Sequence variants of a minibinder against MraZ

The target was the transcriptional regulator MraZ from Bacillota: MSAVIGKYPAKLDEKSRLFVPSKLRAELGDTFFVTLGVNCGHRCLTVYTAEEWKRLSDNYNAMSISQRSGATSLIFMNAAECSPDKQYRFSLTQFLLSYAGIDREVMIVGRAGQAEIWDAKEFTDFERENLTPEKLLASLEAIGL

The starting design was a 73-residue minibinder: SNIALEGFLVDLEELVRKAKESDDPEKYVQQIRELTEEFIEYMKEMGYLDPAKEAMLREIFRKFIEKVKRALQ

Predicted complex (target, then binder):
């Protein structure tokens, strides 16, 4: 069963660093980018590979001035470039930690081409709100038979 | 979107496809039953279900499996 690509509990160390989960190390590579994220009304952080970040940056730079305003600009202004050390540890800016409400316990969630970083309690609340019979029924009805 | 739900739905859609393409579709219908039970157990372990929600979810899966079986004729 491949119900989840990966959920990786983690904790910030005394220097506010996290380990890159071993299963994500090849995908994330030597450099990745972390910025503001929101999922179903919950604040989190979005992790982009260098390749995905380049695509996002190219699209942003191709936008007209009016299209670049607001939340789109904040995504780029607040991004952190992360290059893990030899023990695969990286740190986040205090702004990103505060935005996502990250205290100490973290959930790193893997997706194809990107990942998310969550405060662990906020992630639990997000799952509880979104794994409901009503939402499941709607998803099952979308399956073509 | 929720990653556990997405993974469940991907696996479920794959089993439905296999059942439609198979000479032995009942094998895959049984795997669908097992997958839905595993998902319910995951939600129970995480504390997401009370008895009423569990009963609702089991009925939703039962009806879905019946629809799959009808589509297989």
């Amino acid at each position: 069963m491949s119900a989840v690509i990966g959920k990786y509990p983690a904790k910030l160390d005394e220097k506010s660093r996290l380990f890159v989960p071993s299963k994500l190390r090849a995908e994330l590579g030597d450099t990745f980018f972390v910025t503001l994220g929101v999922n179903c009304g919950h604040r989190c952080l979005t992790v982009y590979t260098a390749e995905e970040w380049k695509r996002l940056s190219d699209n942003y730079n191709a936008m007209s001035i009016s299209q670049r305003s607001g939340a789109t600009s904040l995504i780029f202004m607040n991004a952190a470039e992360c290059s893990p050390d030899k023990q695969y540890r990286f740190s986040l800016t205090q702004f990103l930690l505060s935005y996502a409400g990250i205290d100490r316990e973290v959930m790193i969630v893997g997706r194809a081409g990107q990942a998310e970083i969550w405060d662990a309690k906020e992630f639990t609340d997000f799952e509880r709100e979104n794994l409901t019979p009503e939402k499941l029924l709607a998803s099952l009805e979308a399956i073509g038979l | 979107s929720n990653i556990a739900l997405e993974g469940f739905l991907v696996d479920l859609e794959e089993l439905v496809r296999k059942a439609k393409e198979s000479d032995d579709p009942e094998k895959y219908v049984q795997q669908i039953r097992e997958l839905t039970e595993e998902f319910i157990e995951y939600m129970k372990e995480m504390g997401y279900l009370d008895p009423a929600k569990e009963a609702m979810l089991r009925e939703i899966f039962r009806k879905f499996i019946e629809k799959v079986k009808r589509a297989l004729q």

In the starting model, the binder's three helices met the target's C-terminal region, which presented a hydrophobic strip of L131, P133, L136, L137, L140, I143 and L145. At one end, binder Y42 and Y48 hydrogen-bonded to target E127, with Y42 also reaching target K7. The binder's N-terminal loop touched target N39, V109, F126 and L131.

All structures and outcomes were computed rather than measured, with each mutation's effect inferred from the predicted interface. Each step was made on, and compared with, the best design so far, called the baseline. Mutations always refer to the binder.

Step 1. The L5I/F61I/A71G variant was predicted to bind less tightly than the baseline. In helix 3, binder F61 had rested against target L136 and L140, while L5 in helix 1 and A71 near the C-terminus made only glancing contacts. The variant could not be placed reliably. Loss of the aromatic ring was a plausible cause, but was not isolated.

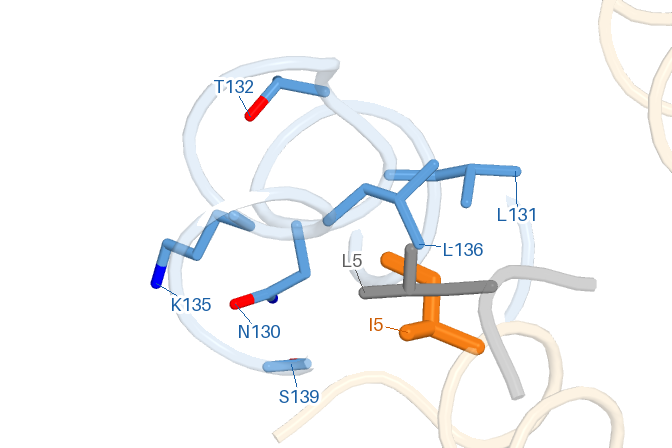
L5I near target L131, L136 and S139, with the old side chain gray, the new one orange and target residues blue. Here and below, any dashes link polar atoms that lie close in one sampled model; some don't hold up in repeat predictions, and the text doesn't count them.

Step 2. A4I/M43Y/V68I was examined next, and predicted binding was diminished. Binder M43 in helix 2 had contacted target L131, V68 in helix 3 had met target L145, and loop residue A4 had grazed target V4 and E127. All three replacements added bulk, but without a dependable model of the complex, crowding remained a conjecture.

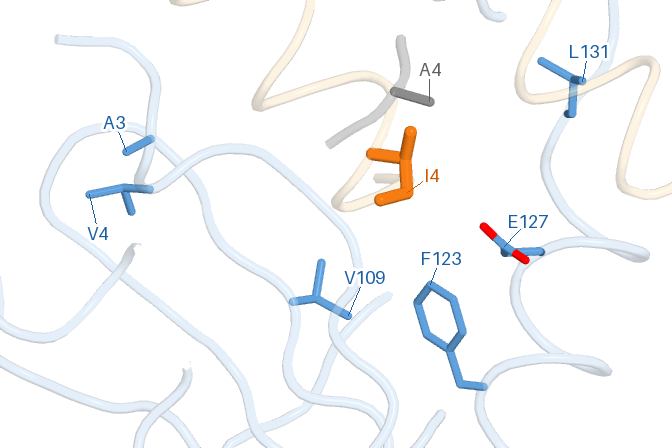
A4I with target V4, V109, E127 and L131.

Step 3. The A4T mutation greatly enhanced predicted affinity and entered the baseline. Threonine settled against target G6 and K7, and the binder shifted. Its N-terminal loop gave up target N39, V109 and F126, binder N2 formed a backbone-to-backbone hydrogen bond with target K7, and binder E6 reached target R111. Small, polar and β-branched, threonine may have favored an extended conformation alongside the target's strand.

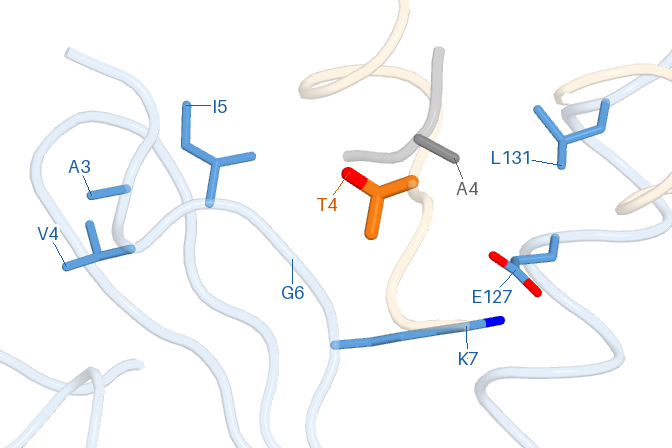
A4T with target V4, G6, K7 and E127.

Step 4. The Y42F/Y48F/K53F variant was expected to bind less tightly than the baseline. Removing the hydroxyls of binder Y42 in helix 2 and Y48 in the following loop eliminated their hydrogen bonds to target E127, and that of Y42 to target K7. Both rings still met target L131, and binder F53 in helix 3 extended its position's reach from target P133 to T132 and L136. The lost polar bonds probably outweighed the added packing.

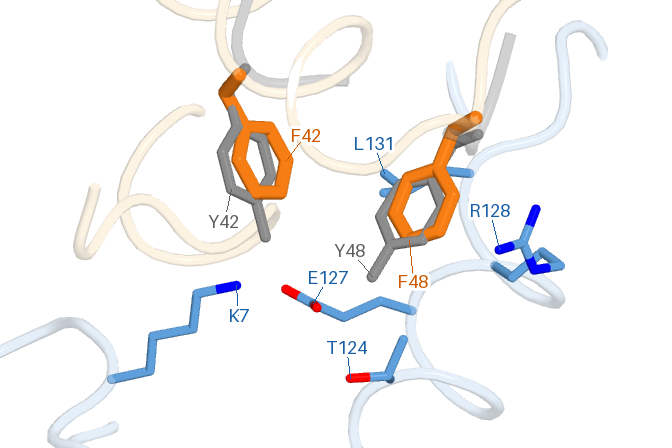
Y48F and Y42F with target K7, E127, R128 and L131.

Step 5. With L9I/M43L/I60M, computed binding was sharply diminished. Each helix was altered at a contact: binder L9 had lain against target S139, M43 against target L131 and L136, and I60 against target P133 and L137. No reliable binding arrangement emerged. Since all three replacements were hydrophobic, side-chain shape seemed to matter at one or more of these positions.

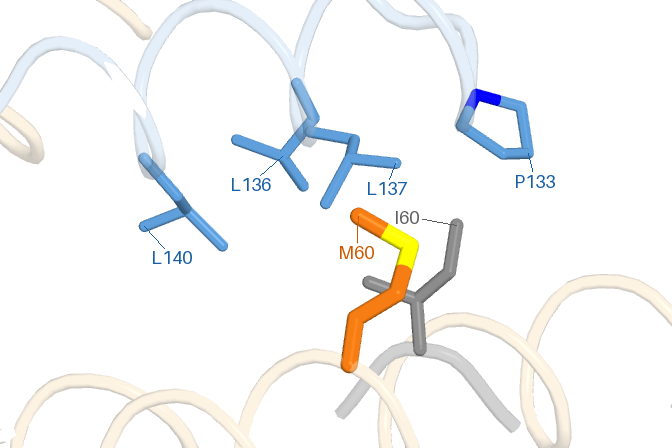
I60M with target P133, L136, L137 and L140.

Step 6. The I60K mutation greatly reduced predicted affinity. Binder I60, in the middle of helix 3, had covered target P133 and L137, and with lysine there the binder's placement became uncertain. Neither target side chain can compensate a buried charge, so this single mutation suggested a need for nonpolar packing.

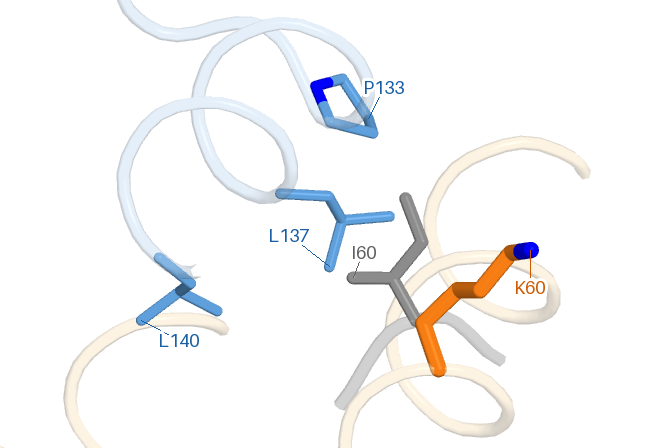
I60K with target P133, L137 and L140.

Step 7. The F64L variant was predicted to bind about as well as the baseline and was not retained. In helix 3, phenylalanine had contacted target L140 and I143, whereas leucine met target L145. Nearby, binder L9 replaced L12 against target I143, and binder K20 lost its hydrogen bond to the target L145 backbone. This hydrophobic patch apparently could rearrange around a smaller nonpolar residue.

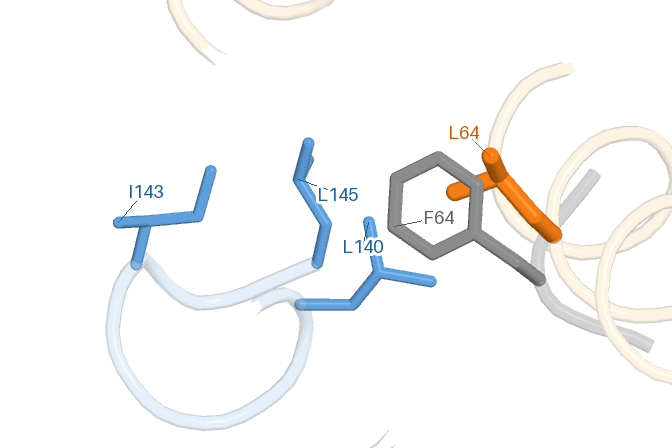
F64L with target L140, I143 and L145.

Step 8. N2V/F39Q/F61Y was examined, and modelled binding was essentially unaffected, so the baseline stood. Binder V2 lacked the backbone hydrogen bond to target K7, and Q39 in helix 2 only brushed target L131 and L136, where phenylalanine had packed. Binder Y61 preserved the contact with target L140. New packing by binder F8 on target L136, and by Y42 on target E127 and L131, may have offset the losses.

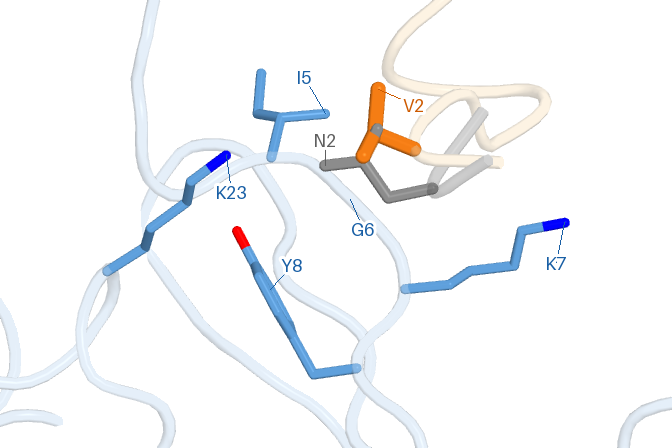
N2V with target G6, K7 and Y8.

Step 9. The S1E/L9Y/M46Y mutations strongly reduced predicted affinity. Binder S1 had lain at the fringe near target K7, as had M46 in helix 2 near target E127 and R128, while L9 sat directly against target S139. A tyrosine at position 9 may have been too large, but the variant yielded no trustworthy complex in which to check this.

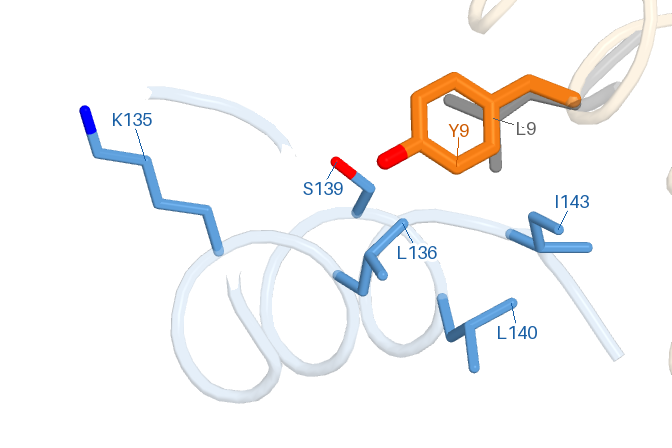
L9Y, laid onto the earlier design's pose, with target L136, S139 and I143.

Step 10. The E6D variant was expected to bind about as tightly as the baseline, which was kept. Near the start of helix 1, glutamate had packed against target I5 and R111, formed a salt bridge with R111 and hydrogen-bonded to the target A112 backbone. The shorter aspartate held only the salt bridge, and binder N2 lost its contacts with target K7. The charge pair therefore appeared to matter more than side-chain length.

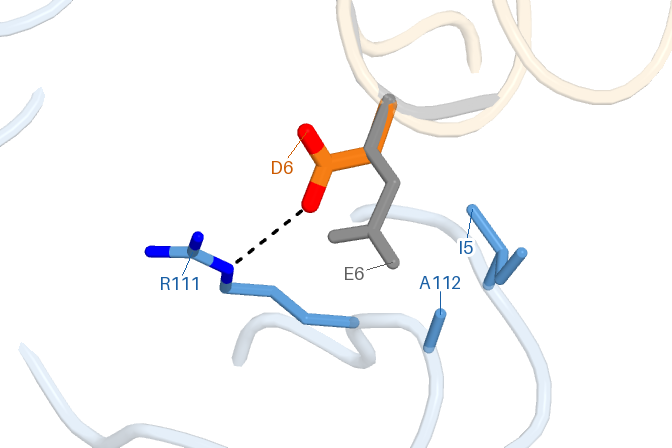
E6D with target I5, R111 and A112.

Step 11. When E6K/F64Y was examined, predicted binding was greatly diminished. Binder K6 still touched target I5 but lost the salt bridge to R111 and the hydrogen bond to A112. Binder Y64 kept target L140 and exchanged I143 for L145, while binder L12 also lost target I143. Charge reversal beside an arginine was a likely cause, although a hydroxyl in the hydrophobic patch could have contributed.

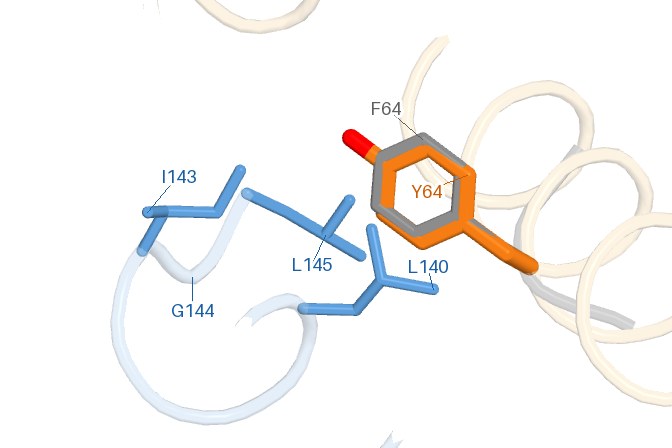
F64Y with target L140, I143 and L145.

Step 12. The E13K/V16I mutations enhanced predicted affinity, and both were carried forward. In helix 1, binder K13 packed against target I143, which glutamate had scarcely reached. Binder I16 maintained valine's contact with target L145, while K20 ceased to pack there. Lysine's long aliphatic stem and isoleucine's extra carbon may have covered the target's nonpolar tail better, but their contributions were not separated.

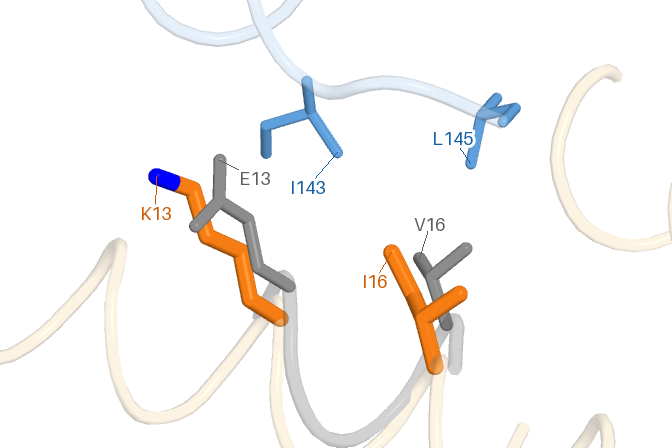
V16I and E13K with target I143 and L145.

Step 13. The N2D/F64H/V68W variant was predicted to bind far less tightly than the baseline. Binder N2 had by then only skimmed target G6 and K7, whereas F64 and V68 had together covered target L140, I143 and L145. The variant's position on the target was unresolved. A more polar ring at 64 and a much larger one at 68 may have suited that patch poorly.

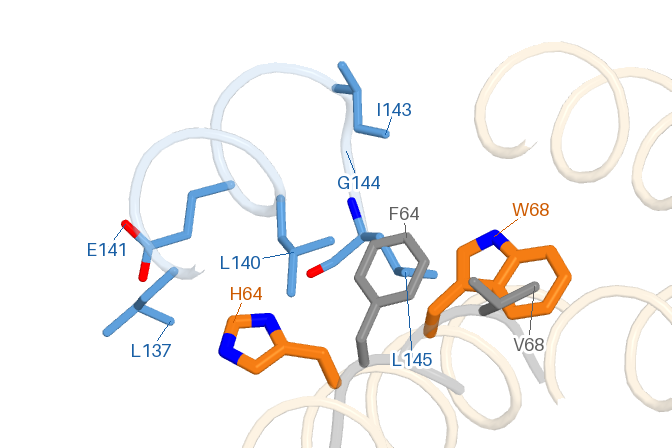
F64H and V68W with target L140, I143 and L145.

Step 14. L5E/F39M/M56Q was examined next. Computed binding was greatly enhanced, and the variant became the baseline. Binder E5 kept leucine's contact with target L131, added L136 and hydrogen-bonded to S139. Binder M39 retained target L131 but not L136, and Q56 in helix 3 stayed on target P133. Elsewhere, binder I3 gained a backbone hydrogen bond to target K7 and binder F8 met target L136, while binder L12 and K53 lost packing. Glutamate's combination of a nonpolar stem and a polar tip offered one explanation, though no mutation was tested alone.

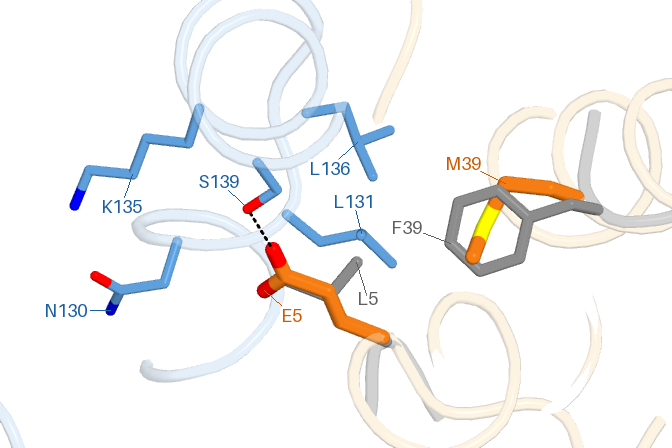
L5E and F39M with target L131, L136 and S139.

Step 15. The Q56Y/A71G mutations were roughly neutral for predicted affinity and were not kept. Binder Y56 reached target E134 as well as P133. Glycine removed the faint contact between binder A71 and target L145, a residue that binder F64 now touched. Both mutated positions in helix 3 seemed peripheral enough to tolerate a change of size.

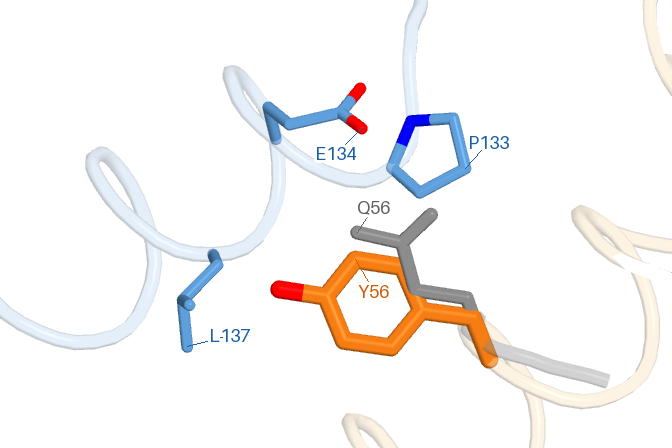
Q56Y with target P133, E134 and L137.

Step 16. The K53S variant was expected to bind about as well as the baseline, which remained in place. Lysine and serine alike made only marginal contact with target P133 from the start of helix 3. Neither length nor positive charge appeared to contribute much there.

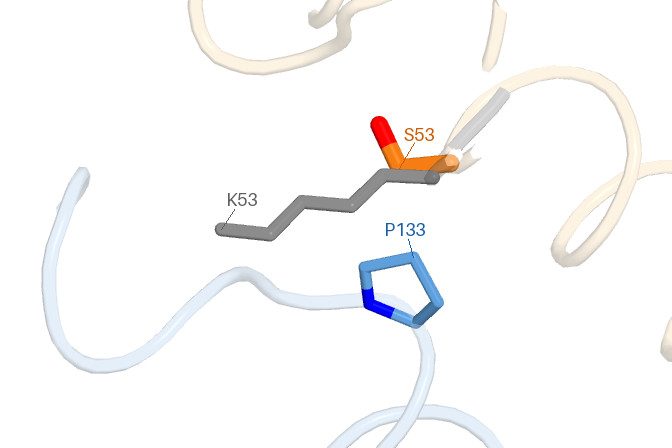
K53S with target P133.

Step 17. With E6W/G7R/L57V, modelled binding was severely diminished. Binder W6 lay against target R111 but lost the salt bridge, the hydrogen bond to A112 and the packing on I5. Binder R7 packed against target I5, which glycine had hardly touched, and bonded to its backbone. In helix 3, V57 kept leucine's contacts with target P133 and L136, although binder E5 and F8 both lost L136. As in step 11, removal of the acid at position 6 was a plausible but unisolated cause.

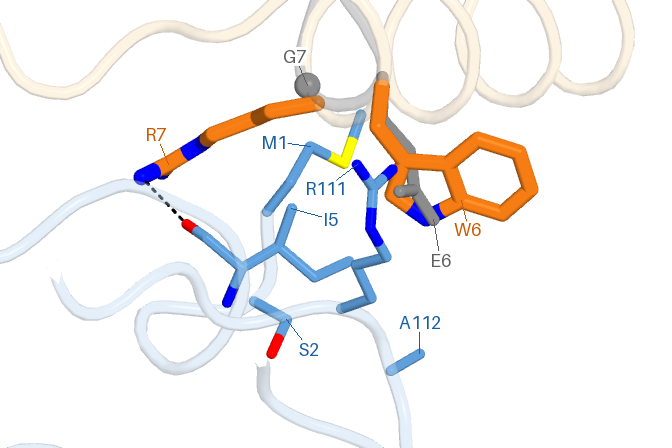
E6W and G7R with target I5, R111 and A112.

Step 18. The Y48L/K53E mutations reduced predicted affinity. Binder L48 still met target R128 and L131 but no longer packed against or hydrogen-bonded to E127, and binder I3 lost its backbone bond to target K7. Position 53 remained barely in reach of target P133. Together with step 4, this pointed to a role for the tyrosine hydroxyl, although position 53 changed in both variants.

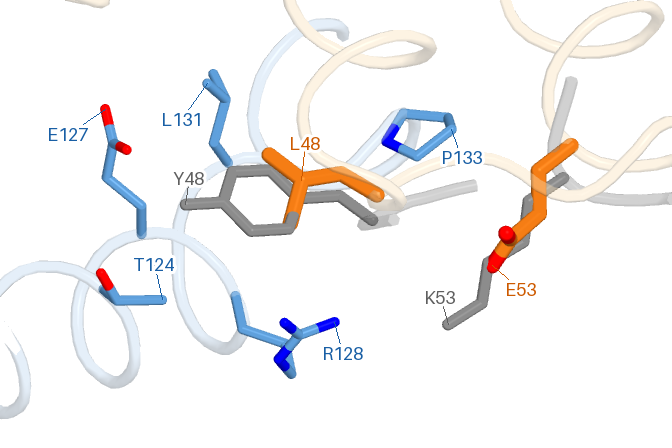
Y48L and K53E with target E127, R128, L131 and P133.

Step 19. The Q56L variant was predicted to bind about as well as the baseline and was not adopted. Leucine rested on target P133 as glutamine had, while binder N2 lost a hydrogen bond to the target K7 backbone. Polar and nonpolar side chains apparently served equally well against this side of the proline.

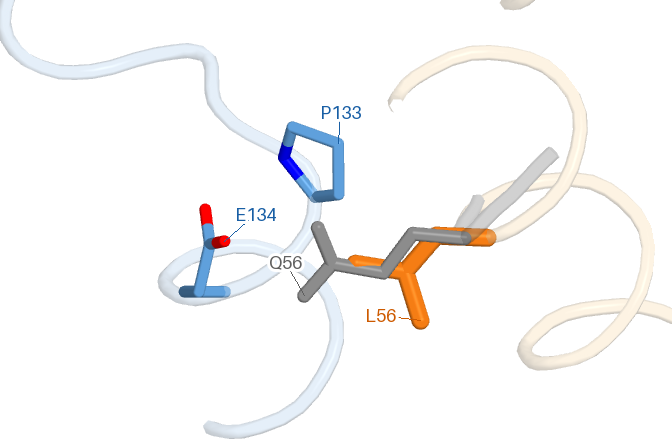
Q56L with target P133 and E134.

The best design overall came from step 14 and carried A4T/L5E/E13K/V16I/F39M/M56Q. Its interface was modelled with confidence, and it was predicted to bind far more tightly than the starting design.

Its sequence was: SNITEEGFLVDLKELIRKAKESDDPEKYVQQIRELTEEMIEYMKEMGYLDPAKEAQLREIFRKFIEKVKRALQ

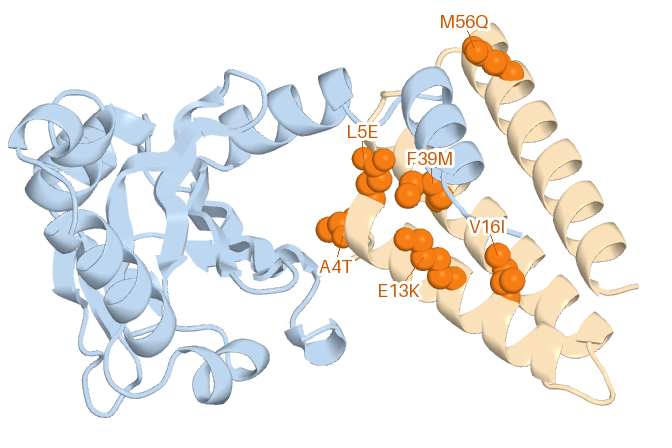
The final complex, with the target pale blue, the binder pale orange and side chains that differ from the start shown as orange spheres.

The predictions favored a binder that covered the target's hydrophobic strip with well-fitted nonpolar side chains. Binder M43, L57 and I60 lay over target L131 through L137, F61 and F64 met target L140, and I16 and V68 met target L145, with K13 alongside on target I143. The clearest single-mutation evidence for a nonpolar requirement was at position 60. Leucine was tolerated at 64, while 53 and 56 accepted varied side chains.

Around this core, the predictions favored specific polar partners: threonine at binder position 4 beside target G6 and K7, an acid at 6 facing target R111, and tyrosines at 42 and 48 bonded to target E127. Glutamate at 5, reaching target S139, was favored in combination with binder M39 and Q56. The clearest change to avoid was lysine at 60. On the less direct evidence of combined mutations, the predictions also disfavored losing the acid at 6 or the tyrosine hydroxyls, placing more polar rings at 64, and introducing bulky aromatics at 9, 43 or 68.